The target is a putative nucleic acid-binding Zn-ribbon protein from Chelatococcus.

Target sequence: MNQLDEISRAIGELSAKVSGVEKTVARIDGKIGDVVERVVKVESTVSEHEERIDGAEAVAKRVERYEQRAVGGVALVTLAAGGLGAMAWAKIREWLGI

Starting minibinder sequence: SEAERRRKADELEAEQLALGADFEAKVARLEKKIAEEGSEEAADELEQALEDYLRGFAEGLLRLADVQSHLPKGRALKKEVEEIFFN

Modelled complex:
């Protein structure tokens, strides 16, 4: 019983750390999506607001899909976050015109 | 000059690509340790790698915004990056 209790406790601690990683991925993806959305919002303040709503929903849905992945998929979710960053960088650079 | 700004933007892009590649390599290694060994240390390192990536991405955007600081778009980007990533 004591050995099983220690194993259960160790599994719980690892699970909590993996859950923390998944939450951090979601937060990072959210921040990256926010900067793209606000860039579009700055431009649309000159014209109209409708496009910002669609962009924010697309990013939010991507984050929700990442959060639904199992514990064993944390690396795939983290790699997807890096891909989101690369896409955001390219879009922002293009928007800046440089 | 425009040519100097473009060269700086190219340099920043190369740095961003290197940041992403380094990040992806760390993720692949650490995820393997978590999956195969149940390593709490690897989970902590992955958390740190994520924070490092976020910081590098945000700092890269600030530098890119500074390249265009003579234009309203550059100044707007800097303001948004500071608000979202640095407060």
């Amino acid at each position: 019983m004591n050995q099983l209790d220690e194993i259960s406790r160790a599994i719980g601690e690892l699970s909590a750390k993996v859950s923390g990683v998944e939450k951090t991925v979601a937060r990072i993806d959210g921040k990256i999506g926010d900067v793209v959305e606000r860039v579009v919002k700055v431009e649309s303040t000159v014209s109209e607001h409708e496009e910002r709503i669609d962009g924010a929903e697309a990013v939010a849905k991507r984050v929700e899909r990442y959060e639904q992945r199992a514990v064993g998929g944390v690396a795939l979710v983290t790699l997807a976050a890096g891909g989101l960053g690369a896409m955001a960088w390219a879009k922002i650079r293009e928007w800046l015109g440089i | 000059s425009e040519a100097e700004r473009r060269r700086k933007a190219d340099e920043l892009e190369a740095e961003q690509l290197a940041l992403g590649a380094d990040f992806e390599a760390k993720v692949a290694r650490l995820e393997k340790k978590i999956a195969e060994e149940g390593s709490e240390e690897a989970a902590d390192e992955l958390e740190q790698a994520l924070e490092d990536y976020l910081r590098g991405f945000a700092e890269g955007l600030l530098r890119l915004a500074d390249v265009q600081s003579h234009l309203p778009k550059g100044r707007a980007l800097k303001k948004e990056v500071e608000e979202i990533f640095f407060n």

Nothing here has been measured; all structures and outcomes are computed predictions.

## Positions 24 and 57

The binder takes methionine in place of both Glu24 and Phe57. In predicted binding, the advantage goes by a wide margin to the starting design, our current lead. Met24, on the binder's first helix, still meets the target's Leu79. On the second helix, Phe57 rests against the target's Ile32 and Gly85, but Met57 keeps only the glycine, and the binder shifts. A flexible chain may replace that broad ring poorly.

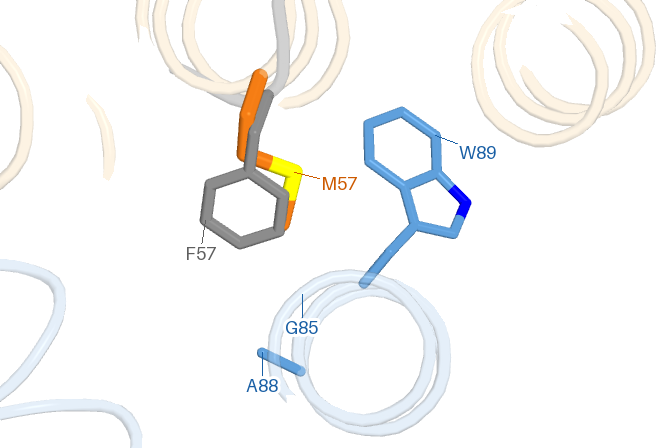
Methionine in place of Phe57 near the target's Gly85, Ala88 and Trp89, with the old side chain gray, the new one orange and target residues blue. Each close-up shows one of several predicted models, with close polar atoms joined by dashes; a bond that most other predictions lack is treated as absent in the text.

## Positions 50 and 85

With threonine in place of Leu50 and tyrosine in place of Phe85, the variant loses heavily to the current lead on predicted affinity. Leu50 nestles among the target's Thr24, Val25, Ile28 and Thr78, while Phe85, on the binder's third helix, covers target Lys31 and Val35. The binder now repositions: Thr50 meets target Val18 and Glu22, and Tyr85 finds no stable partner. Either more polar side chain could loosen a hydrophobic anchor.

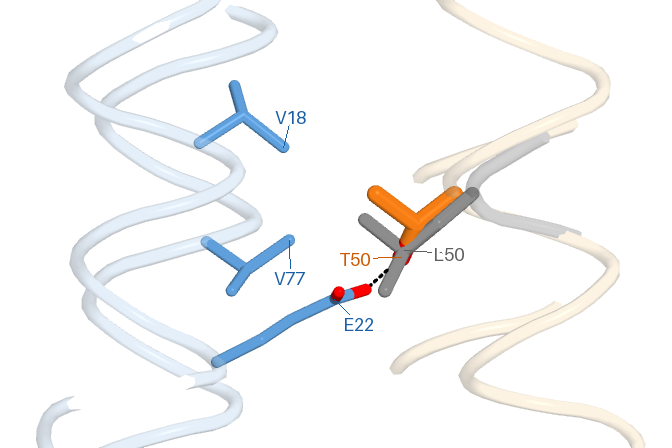
Threonine in place of Leu50, with the target's Val18, Glu22 and Val77.

## Positions 13 and 84

Carrying arginine in place of Glu13 and glutamine in place of Ile84, the modelled complex appears far less stable than the current lead's. It cannot be placed reliably, so only the old contacts guide us. The binder's Glu13 pairs with target Arg93, which arginine would probably repel. Ile84 lies against the target's Lys31, Asp34, Val35 and Arg38, where glutamine would offer less nonpolar surface.

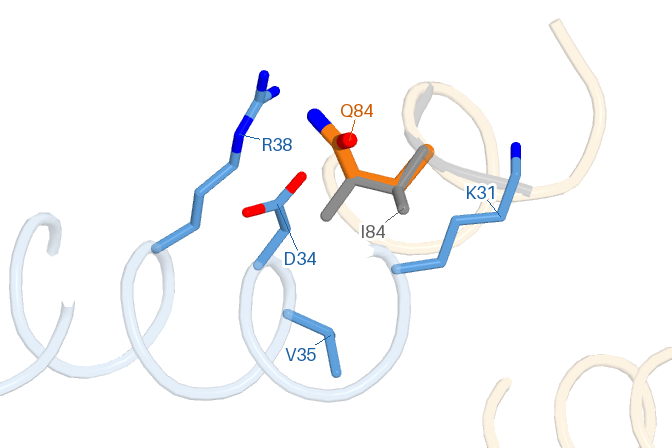
Glutamine in place of Ile84, overlaid beside the target's Lys31, Asp34, Val35 and Arg38.

## Positions 38 and 64

Given isoleucine in place of Gly38 and tyrosine in place of Leu64, the binder is predicted to associate much less readily than the current lead. Its placement is uncertain. Gly38, in a binder loop, only grazes target Leu14, and isoleucine might strain that turn. Leu64 fits among the target's Trp89, Arg93 and Leu96, where a rigid ring may be awkward.

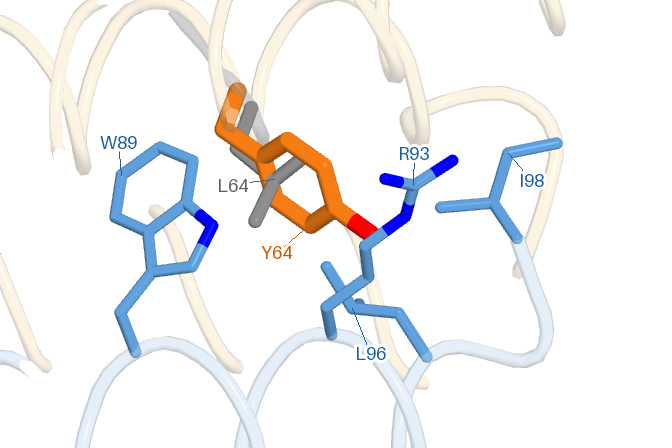
Tyrosine in place of Leu64, overlaid beside the target's Trp89, Arg93, Leu96 and Ile98.

## Positions 43 and 50

With lysine in place of Ala43 and tryptophan in place of Leu50, binding should weaken relative to the current lead. Trp50 keeps leucine's partners and adds target Val21, while Lys43 still meets target Lys17. The binder's Glu40, however, loses target Leu14 and Lys17. Tryptophan's bulk or the neighbouring positive charges may outweigh the extra contact.

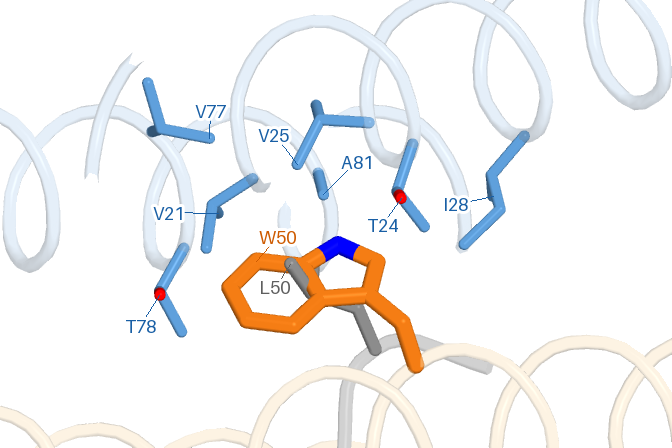
Tryptophan in place of Leu50 among the target's Val21, Thr24, Val25, Ile28 and Thr78.

## Positions 51, 60 and 80

Here we have aspartate in place of both Glu51 and Glu80, and proline in place of Gly60. Predicted binding strongly favors the current lead, and no dependable arrangement emerges. The glutamates form salt bridges to the target's Arg27 and Arg38, respectively, which shorter acids may struggle to reach. Proline, lacking a backbone amide hydrogen, could also disrupt the binder's second helix near target Trp89.

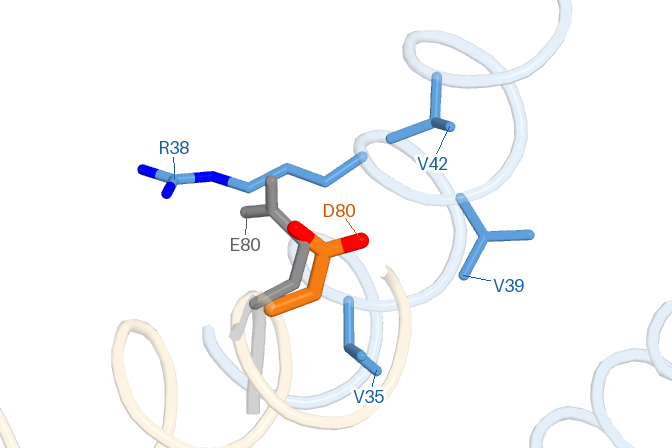
Aspartate in place of Glu80, overlaid beside the target's Val35, Arg38, Val39 and Val42.

## Positions 13 and 47

The variant with glutamine in place of Glu13 and leucine in place of Glu47 falls far behind the current lead on predicted affinity. Gln13 hydrogen-bonds to target Arg93 but gives up the charge pairing. Leucine cannot make Glu47's hydrogen bond to target Thr24 and, as the binder shifts, settles against target Glu22 and Val25. These polar links may help hold the helices in register.

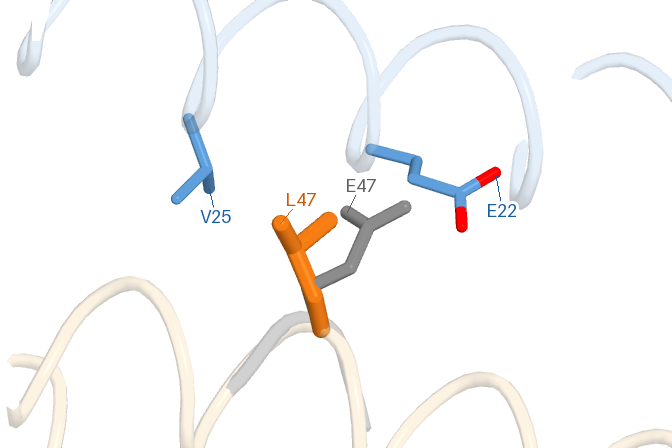
Leucine in place of Glu47, with the target's Glu22 and Val25.

## Positions 31 and 84

With tyrosine in place of Glu31 and methionine in place of Ile84, the predicted complex looks less stable than the current lead's. The binder's Tyr31 extends glutamate's contact with target Ala75 to Val71 and Gly72. But the binder moves, and Met84 abandons the patch around target Val35 without finding a lasting alternative. Isoleucine's branched shape may matter as well as its hydrophobicity.

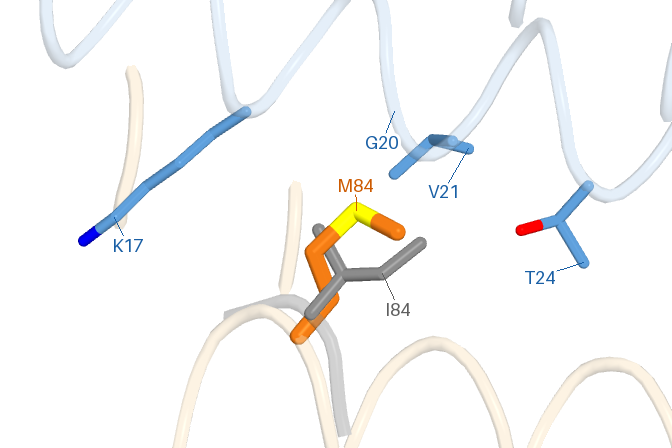
Methionine in place of Ile84, with the target's Lys17, Gly20, Val21 and Thr24.

## Positions 6, 13 and 40

This variant has lysine in place of Arg6, aspartate in place of Glu13 and proline in place of Glu40. It is predicted to associate more readily than the current lead, and takes over with all three mutations.

Asp13 keeps the salt bridge to target Arg93, fits against that side chain and adds a hydrogen bond to target Trp89. Pro40 removes an acid from beside the target's Glu13 and rests against that residue and Lys17. It begins the binder's second helix, a position proline generally suits. Lys6 lies near the like-charged target Arg93, offering no obvious benefit.

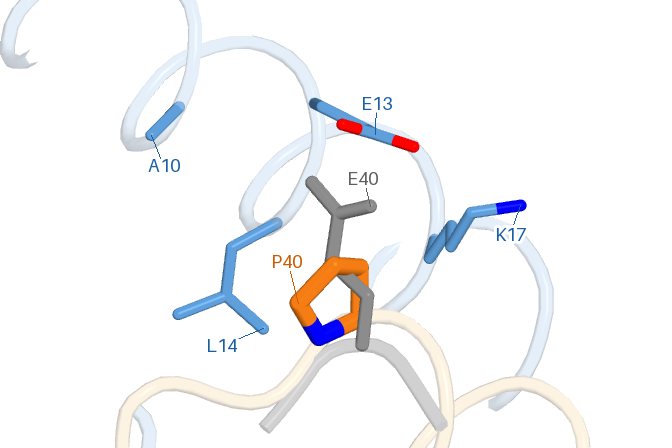
Proline in place of Glu40 beside the target's Ala10, Glu13, Leu14 and Lys17.

## Positions 39, 57 and 80

Put alanine in place of Ser39, leucine in place of Phe57 and isoleucine in place of Glu80, and binding is expected to be much weaker than the current lead's. Ala39, like serine, just brushes target Leu14. The lead's Phe57 spans the target's Ile32, Gly85 and Trp89, whereas leucine holds only Ile32. Ile80 touches target Val35 and Arg38 but forfeits the salt bridge, and the binder's Leu61 loses Val35. Both reduced packing and lost charge pairing could contribute.

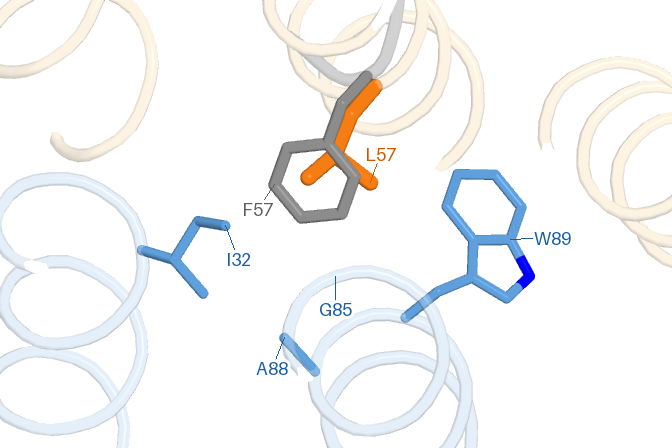
Leucine in place of Phe57 near the target's Ile32, Gly85, Ala88 and Trp89.

## Positions 13, 43 and 80

Next come glutamate in place of Asp13, lysine in place of Ala43 and aspartate in place of Glu80. The current lead has a large advantage in predicted binding, and the variant's docking is unresolved. Plausibly, the longer acid at 13 sacrifices the bond to target Trp89, the shorter one at 80 strains toward target Arg38, and Lys43 repels target Lys17.

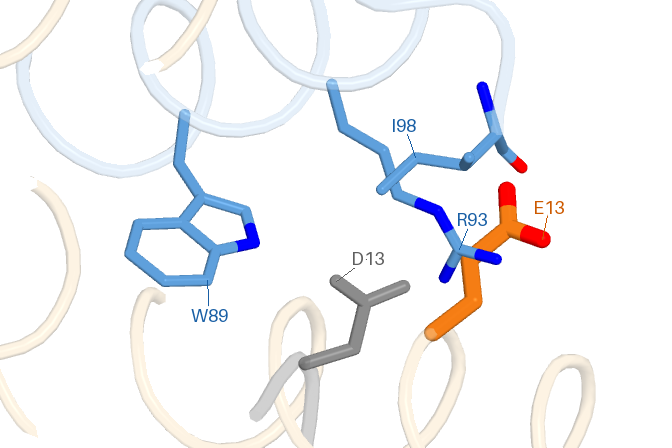
Glutamate in place of Asp13, overlaid beside the target's Trp89, Arg93 and Ile98.

## Positions 13 and 40

With glutamate in place of both Asp13 and Pro40, the variant loses to the current lead on predicted affinity. The binder's Glu13 still bridges to target Arg93 but lacks the Trp89 hydrogen bond. Glu40 bonds to the backbone of target Leu14, yet again puts negative charge beside the target's Glu13. Since Lys6 stays, this reversal shows that Asp13, Pro40 or both contribute, without separating them.

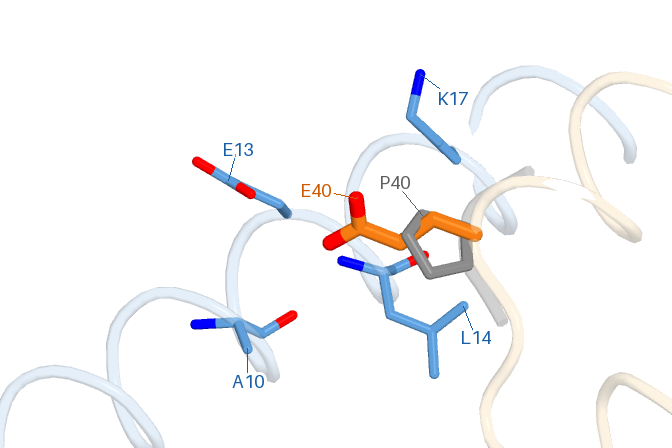
Glutamate in place of Pro40 beside the target's Ala10, Glu13, Leu14 and Lys17.

## Positions 39, 57 and 60

Carrying tyrosine in place of Ser39, histidine in place of Phe57 and isoleucine in place of Gly60, the computed complex appears much less stable than the current lead's. There is no trustworthy geometry to inspect. Histidine brings polarity to phenylalanine's nonpolar seat, while the other mutations add bulk where small residues skim target Leu14 and Trp89. Any could be responsible.

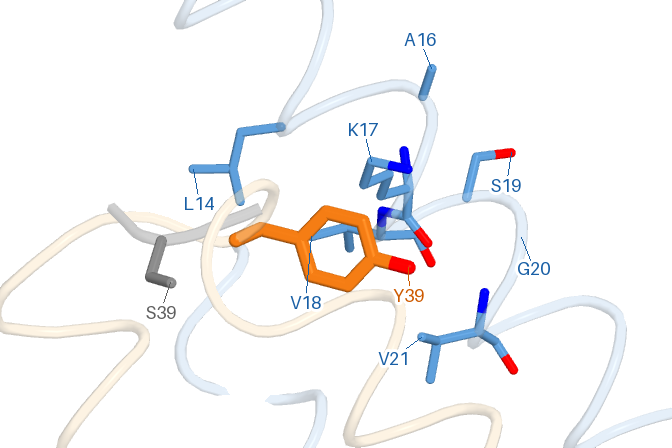
Tyrosine in place of Ser39, overlaid beside the target's Leu14, Lys17, Val18 and Val21.

## Positions 47 and 73

With glutamine in place of Glu47 and alanine in place of Lys73, the binder is predicted to associate about as readily as the current lead, which stays. Gln47 preserves the hydrogen bond to target Thr24, suggesting that this site needs polarity more than charge. Ala73 still touches target Trp95, without lysine's bond to its backbone. That bond and the lost contact between binder Val67 and target Ile98 seem dispensable here.

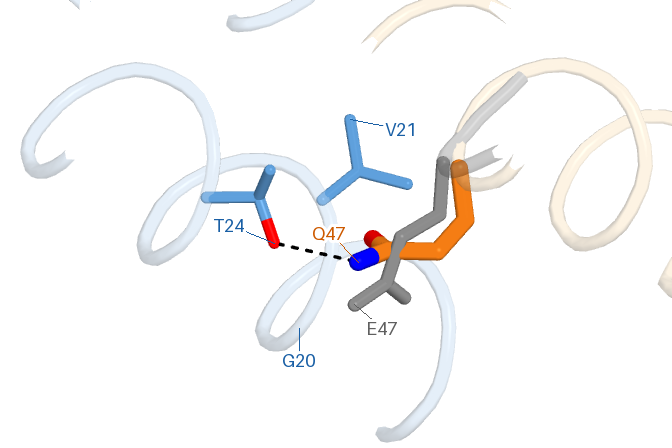
Glutamine in place of Glu47 beside the target's Gly20, Val21 and Thr24.

## Positions 24 and 84

With glutamine in place of Glu24 and leucine in place of Ile84, binding should weaken sharply relative to the current lead. The model settles on no credible placement. Glu24 has no persistent target partner in the lead, so suspicion falls on disturbing Ile84's fit against target Val35 and its neighbours. Contacts alone do not explain so large an effect from such conservative mutations.

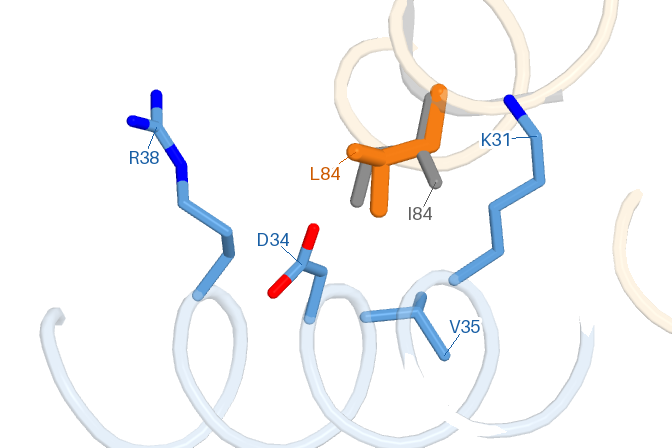
Leucine in place of Ile84, overlaid beside the target's Lys31, Asp34, Val35 and Arg38.

## Positions 31, 39 and 57

Now we have aspartate in place of Glu31, glutamine in place of Ser39 and leucine in place of Phe57. The current lead comes out far ahead in predicted binding. Asp31 meets target Ala75, and Gln39 remains marginal. Leu57 keeps target Ile32 and Trp89 but misses Gly85, while the binder's Leu61 loses target Val35 and its Glu51 loses the Arg27 salt bridge. Every Phe57 replacement has fared badly, implicating the ring, though always alongside other mutations.

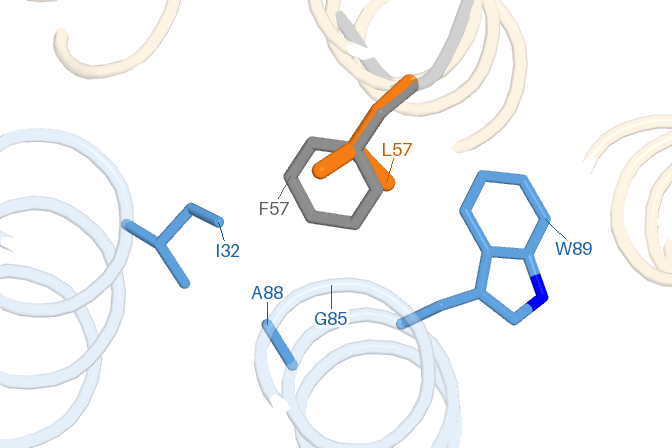
Leucine in place of Phe57, with the target's Ile32, Gly85, Ala88 and Trp89.

## Positions 54 and 64

With glutamate in place of Leu54 and methionine in place of Leu64, the variant beats the current lead on predicted affinity, and both mutations are kept. Leu54 lies against the target's Ile28 and Lys31. Glutamate retains Ile28 while forming salt bridges to target Arg27 and Lys31, apparently suiting this charged edge of a hydrophobic patch. Met64 keeps leucine's partners, target Trp89, Arg93 and Leu96.

Nearby, the binder's Phe85 gains target Ile32, while Glu51 loses target Arg27 and Ile84 loses its backbone bond to target Lys31. The new salt bridges are a plausible explanation, but neither mutation is tested alone.

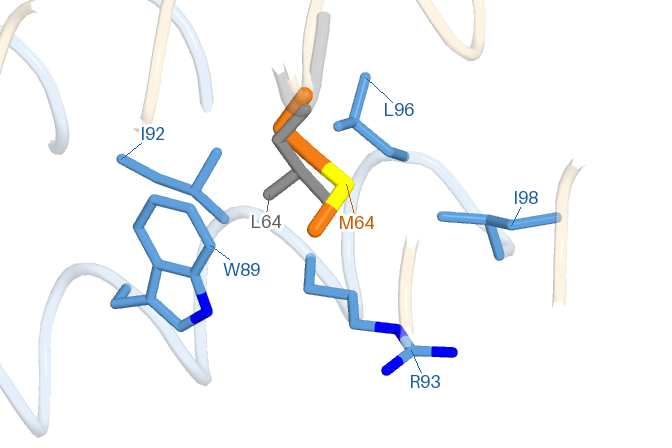
Methionine in place of Leu64 among the target's Trp89, Ile92, Arg93, Leu96 and Ile98.

## What the target wants

The best design carries Lys6, Asp13, Pro40, Glu54 and Met64. Its interface is modelled with confidence, and it is predicted to bind far better than the start.

Final sequence: SEAERKRKADELDAEQLALGADFEAKVARLEKKIAEEGSPEAADELEQALEDYERGFAEGLLRMADVQSHLPKGRALKKEVEEIFFN

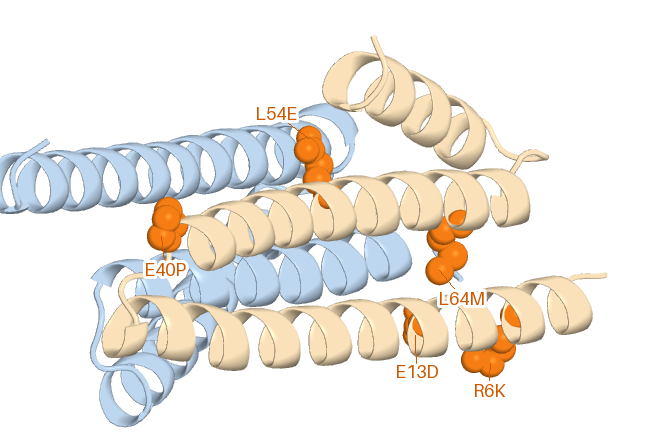
The whole final complex, target pale blue and binder pale orange, with side chains that differ from the start as orange spheres.

The predictions favor a well-fitted hydrophobic stripe along the binder's second helix: Leu50 against target Val25 and Ile28, Phe57 across target Ile32, Gly85 and Trp89, and Leu61 with methionine or leucine at 64 around target Trp89. On the third helix, Ile84 and Phe85 cover the patch around target Val35.

Around this core, they favor acids facing the target's basic residues: Asp13 at Arg93, Glu54 at Arg27 and Lys31, and Glu80 at Arg38. Binder position 47 suits a hydrogen-bonding partner for target Thr24, and position 40 suits an uncharged proline beside the target's Glu13.

They disfavor replacing Phe57 or Ile84, resizing Leu50, removing the acid at 13, shortening or neutralizing Glu80, placing lysine opposite target Lys17, and putting proline or bulk at Gly60. Because mutations always come in combination, each single-position preference remains an inference.